Client: Which surface does this minibinder cover on its target, a PRD domain-containing protein from Lactobacillus gigeriorum?

Target: MVLLLSKNAKDLLEKIHDSSLYLKVISFVQGLIDKNQLEPTEIQEKVLVNHLIEMVGRAKNGTALEEVDPVIFSNVSNSSLELADKVVKYIEKNIGKLSESEKYVLSIHFENMIIN

Starting binder: SEESLELAMAILKALLKDVDGFIEEVEEKIKRLDELAEEDPDASDEIEEQKEREEFNLPQLKKFKDFIEDLLEEVEEEIEEARRRRRRRRRRR

Predicted starting complex, target first:
Amino acid sequence: MVLLLSKNAKDLLEKIHDSSLYLKVISFVQGLIDKNQLEPTEIQEKVLVNHLIEMVGRAKNGTALEEVDPVIFSNVSNSSLELADKVVKYIEKNIGKLSESEKYVLSIHFENMIIN
Amino acid sequence: SEESLELAMAILKALLKDVDGFIEEVEEKIKRLDELAEEDPDASDEIEEQKEREEFNLPQLKKFKDFIEDLLEEVEEEIEEARRRRRRRRRRR
Repeated sequence: MVLLLSKNAKDLLEKIHDSSLYLKVISFVQGLIDKNQLEPTEIQEKVLVNHLIEMVGRAKNGTALEEVDPVIFSNVSNSSLELADKVVKYIEKNIGKLSESEKYVLSIHFENMIIN
Repeated sequence: SEESLELAMAILKALLKDVDGFIEEVEEKIKRLDELAEEDPDASDEIEEQKEREEFNLPQLKKFKDFIEDLLEEVEEEIEEARRRRRRRRRRR
């Protein structure tokens, strides 16, 4: 049983005709958050869920973010990068191709939760 | 490369636009709650509770925005350094 993390995640998914893949990714990420004992605030969850919905859409449409030089993300913790990598790999296995840039951008969201 | 850095800048700016959208939504909700409280001076505890939640949300969004802006500043500095290197190479010819 997977519940939406916040009221706003539910609102965002209402506009999507077939939300099953989106819910799978959100559920997977909730599992990562719980396993790693992160405690995101309600607004951090909403911002993250909005980003996850965009990532799934890009994977479905084959419009992954273009590759960038990772040097600008050198201050993001290894923990945040590892979490983001797991999400990217999950999406690639189940939905469609993404890019290394997707990992780096998503890691900013996890880093924000860690520095609470 | 300079091209790769410019792509990173565009991606970070798009992320800032999304965060600014959340900030605007929160600010608009606070404004509406203030208007409701003024229209009904006996405003319920519910209006105050909603306002407190949004007032908690707003600084968290702004902190996230600041983090992204710091990354963007680093990208802009790297782009400027790359441009200086290219100008130096042209002068050596």

Consultant: Its two helices lie across target helices around V47 and I108 and the loop running from L65 to D69. All structures and outcomes here are computed, not measured.

Client: What about F22->E + V75->I in the binder? F22 rests on the target's K46, V47 and N50, and V75 on its I72.

Consultant: Predicted affinity is far lower, and the binder has no reliable placement. Putting a charge against the nonpolar V47 may be costly, though the swaps are not separated.

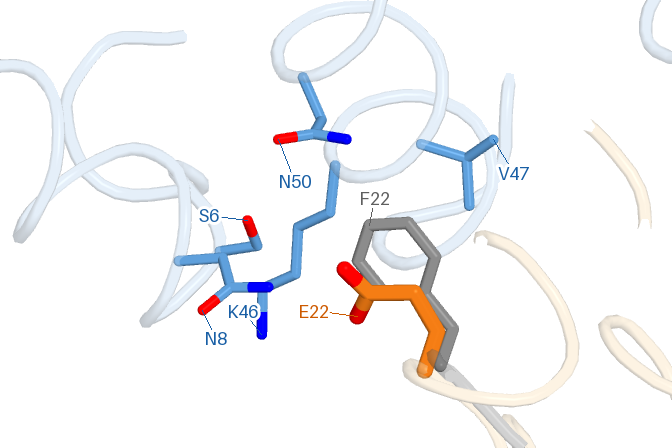
F22->E beside the target's K46, V47 and N50, with the old side chain gray, the new one orange and target residues blue. In every panel, a dashed line is a polar contact in that particular model; the discussion ignores those that don't recur across predictions.

Client: And S1->R + L61->Y? S1 grazes the target's D69, while L61 lies against its I43.

Consultant: That design is predicted to bind much worse than the start, with its position uncertain. Tyrosine may be too bulky beside I43, but either swap could be responsible.

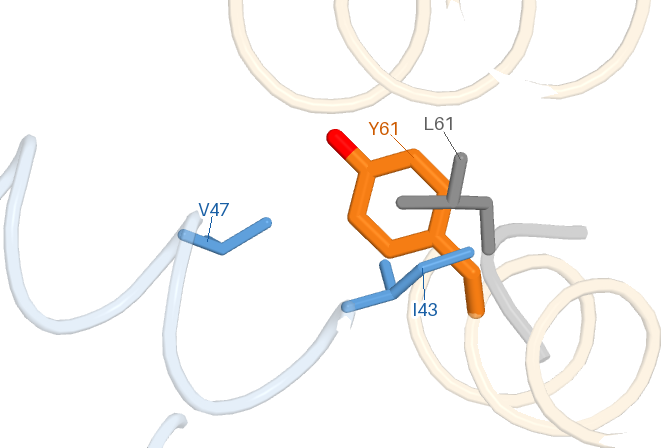
L61->Y with the target's I43 and V47.

Client: How does E25->Q fare, given E25's salt bridge to the target's K46?

Consultant: It is expected to hurt greatly, and no dependable complex emerges. Glutamine is similar in size but neutral, which suggests the charge matters.

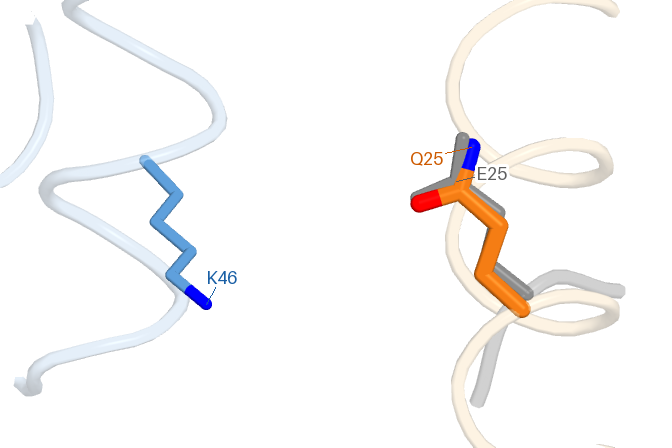
E25->Q with the target's K46.

Client: What of L15->F? The leucine only brushes the target's V105, I108 and H109.

Consultant: This is a poorer predicted binder. The ring settles against those same residues, and binder R53 gains a salt bridge to the target's E42, so the contacts don't explain the decline.

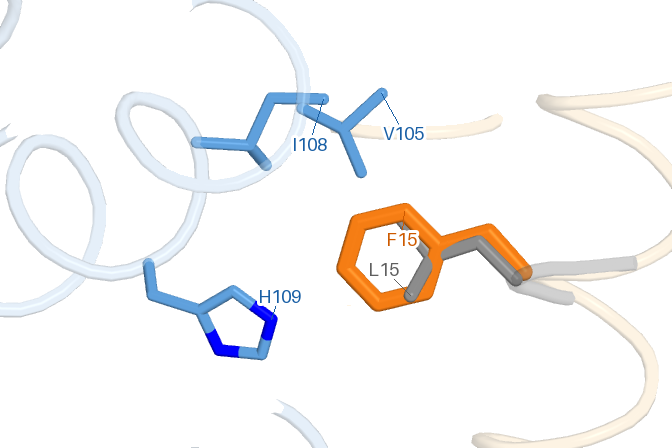
L15->F with the target's V105, I108 and H109.

Client: And F22->Y, where phenylalanine meets the target's K46, V47 and N50?

Consultant: Predicted affinity is lower. Tyrosine keeps V47 and hydrogen-bonds to N50 but leaves K46. Binder L5, A8 and L15 gain contacts while I11 loses the target's L65, so the hydroxyl may shift how the helix sits.

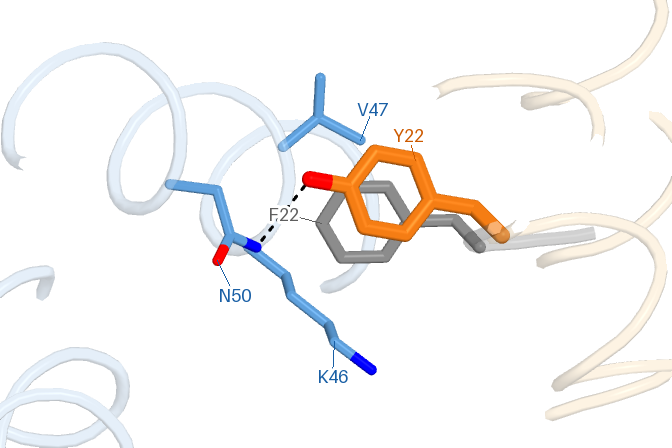
F22->Y with the target's K46, V47 and N50.

Client: What does F22->S do on that same patch?

Consultant: It is predicted to bind far worse, without a trustworthy arrangement. Serine is probably too small to cover V47. Taken together, the swaps here suggest a preference for a large, wholly nonpolar side chain.

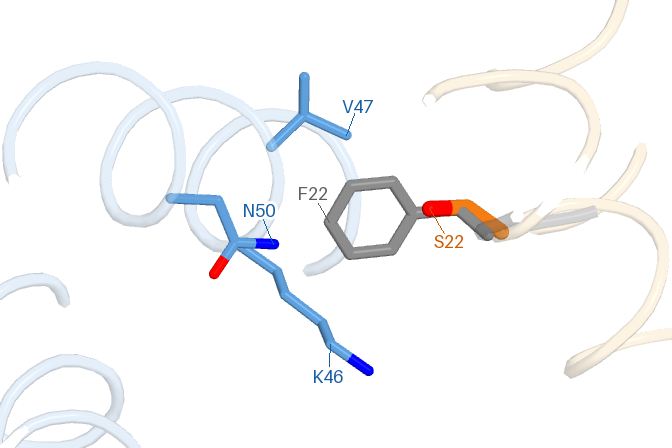
F22->S with the target's K46, V47 and N50.

Client: How about F64->Y? F64 nestles among the target's V47, I108, H109 and N112.

Consultant: The design is a much poorer predicted binder, and its docking is unresolved. The added hydroxyl may find neither room nor a partner there.

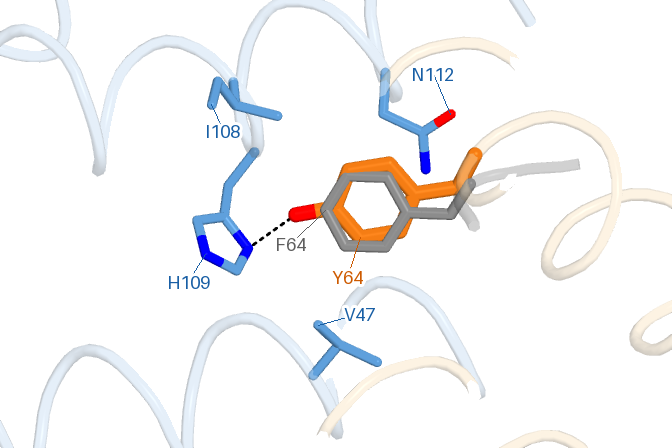
F64->Y with the target's V47, I108, H109 and N112.

Client: And N57->V + L61->M, whose original residues both touch the target's I43?

Consultant: The pair is expected to hurt badly, leaving no reliable binding geometry. Both new residues are nonpolar, so the fit around I43 may depend on shape as well as hydrophobicity.

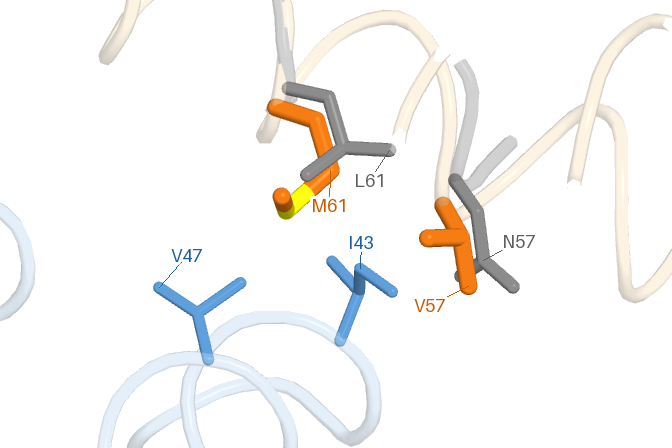
N57->V + L61->M laid onto the earlier design's pose, with the target's I43 and V47.

Client: What about S4->R + K17->G? S4 hydrogen-bonds to the backbone of the target's D69, and K17 has no lasting contact.

Consultant: This is predicted to bind better and becomes the running best. R4 lies along the target's V68 and D69, hydrogen-bonds to the backbone of E67, and pairs backbone to backbone with D69. Binder S1 and L5 also engage D69, while G17 stays out of contact. Arginine plausibly suits this acidic loop, though its effect is not isolated.

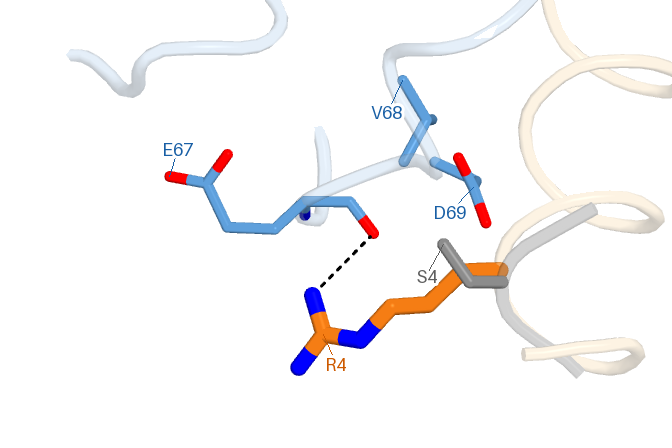
S4->R with the target's E67, V68 and D69.

Client: From there, S1->G + L15->F? S1 has a backbone hydrogen bond to the target's D69, and L15 skims its I108 and H109.

Consultant: Predicted affinity is much lower. F15 presses against the target's V105, I108 and H109, but G1 hardly reaches D69, and R4 loses its backbone bond there. A flexible glycine may loosen the helix tip, although F15 could share the blame.

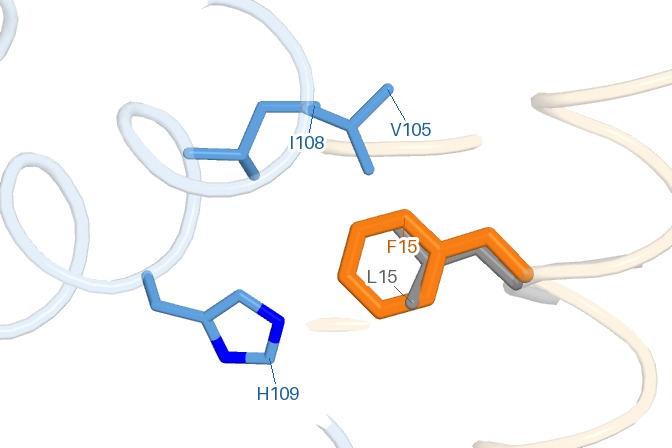
L15->F with the target's V105, I108 and H109.

Client: And R4->L + Q60->E? R4 holds the target's E67, V68 and D69, while Q60 leans on its I43.

Consultant: That is a far poorer predicted binder than the running best. L4 retains only D69, without hydrogen bonds, and E60 touches the target's T41 and I43. Losing the loop bonds may matter, as may placing an acid near the target's E42.

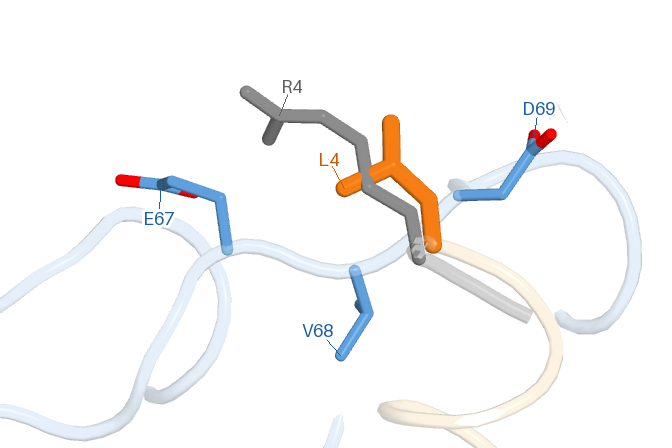
R4->L with the target's E67, V68 and D69.

Client: What happens with F64->L + E74->R? F64 contacts the target's V47, I108, H109 and N112; E74 just grazes its I72 and N75.

Consultant: Predicted affinity is higher, making this the running best. L64 keeps only N112, and R74 hydrogen-bonds to the target's S74. Binder F67 gains the target's V76 and L71 gains its F73, though R4 loses its backbone bond to D69. A smaller residue at 64 may let the helix settle differently, which fits the tyrosine result, but R74 could equally account for the gain.

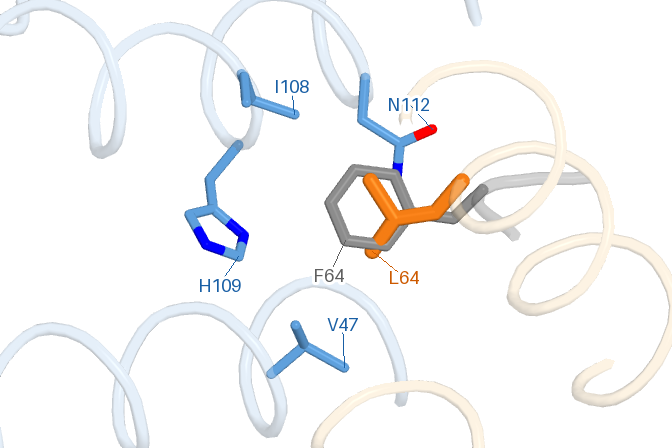
F64->L with the target's V47, I108, H109 and N112.

Client: And R53->Y + R74->A? R53 is in faint contact with the target's E42, and R74 bonds to its S74.

Consultant: The design is predicted to bind worse. Y53 hydrogen-bonds to E42, while A74 rests on the target's I72 and gives up S74. Losing that bond, or removing positive charges near an acidic surface, may outweigh the new contacts.

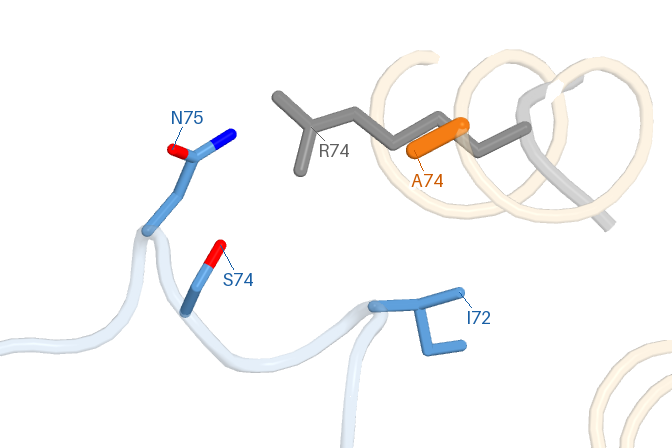
R74->A with the target's I72, S74 and N75.

Client: How about Q60->T + L71->Y? Q60 hydrogen-bonds to the target's T41 and touches its I43; L71 sits against its F73 and I108.

Consultant: Together they are expected to hurt severely. T60 meets the target's I43 and Q44 but drops T41. Y71 adds the target's I72, V76 and a hydrogen bond to N75, while binder F67 loses V76. The tyrosine may crowd its neighbor, or the T41 bond may be missed.

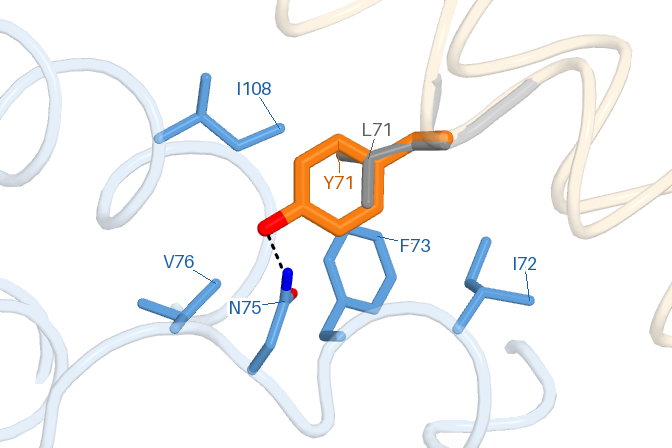
L71->Y with the target's I72, F73, N75, V76 and I108.

Client: What about L7->A, where leucine lies against the target's E66?

Consultant: It is a better predicted binder and takes over as the running best. A7 only skims the target's E66, E67 and V68, and binder I11 gains its V105. Removing a greasy side chain from beside an acid may let the helix seat more comfortably.

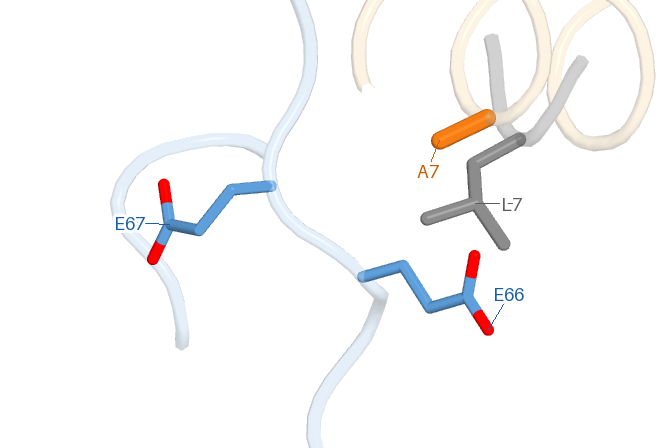
L7->A with the target's E66 and E67.

Client: And L15->F + K51->L? L15 lightly touches the target's H51, V105, I108 and H109, and K51 has no consistent partner.

Consultant: Predicted affinity is essentially unchanged, so neither swap is kept. F15 lies against V105, I108 and H109, and L51 stays out of contact. Binder R53 gains a salt bridge to the target's E42, but I11 loses V105. The ring may simply trade one contact for another here; no design containing it comes out ahead.

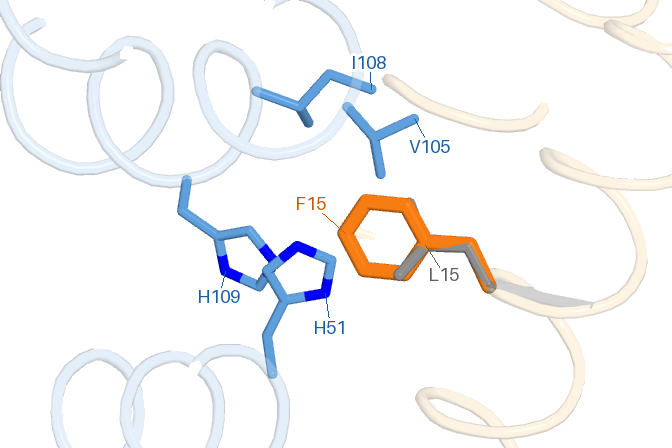
L15->F with the target's H51, V105, I108 and H109.

Client: What does K63->R do? K63 rests on the target's I115 and hydrogen-bonds to its N116.

Consultant: It is predicted to bind about as well, and the running best stands. R63 keeps the N116 bond without the I115 contact, so either long, basic residue seems acceptable.

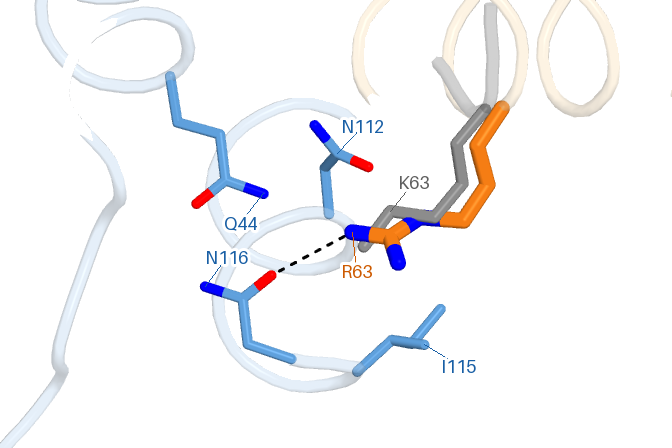
K63->R with the target's Q44, N112, I115 and N116.

Client: Which design is best overall?

Consultant: The one carrying S4->R + L7->A + K17->G + F64->L + E74->R. It is predicted to bind far better than the start, with a confidently modelled interface.

Final binder: SEERLEAAMAILKALLGDVDGFIEEVEEKIKRLDELAEEDPDASDEIEEQKEREEFNLPQLKKLKDFIEDLLERVEEEIEEARRRRRRRRRRR

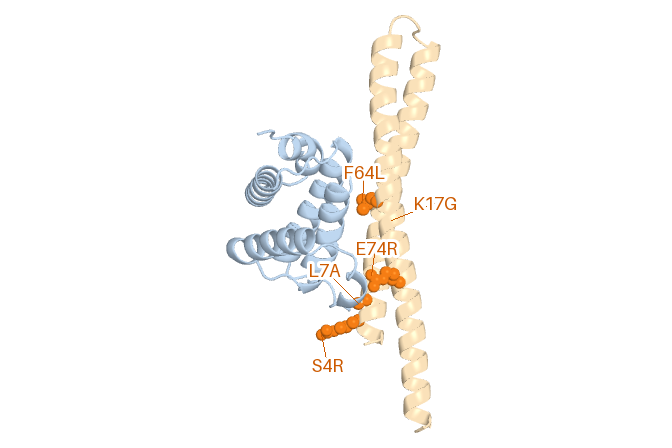
The final complex, with the target pale blue, the binder pale orange and side chains that differ from the start as orange spheres.

Client: So what does this target want from a binder?

Consultant: The clearest predictions favor phenylalanine at binder position 22 over the target's V47, glutamate at 25 opposite its K46, and a small residue at 7 beside its E66. Paired swaps point more tentatively to arginine at 4 along the target's acidic loop, arginine at 74 near its S74, and leucine at 64 by its N112.

The predictions also favor keeping binder N57, Q60 and L61 around the target's I43, F67 and L71 against its I108, and a long basic residue at 63 for its N116. They disfavor polar replacements at 22, a neutralized 25 and tyrosine at 64, and possibly extra bulk at 15, 61 or 71. Added contacts alone do not reliably raise predicted affinity.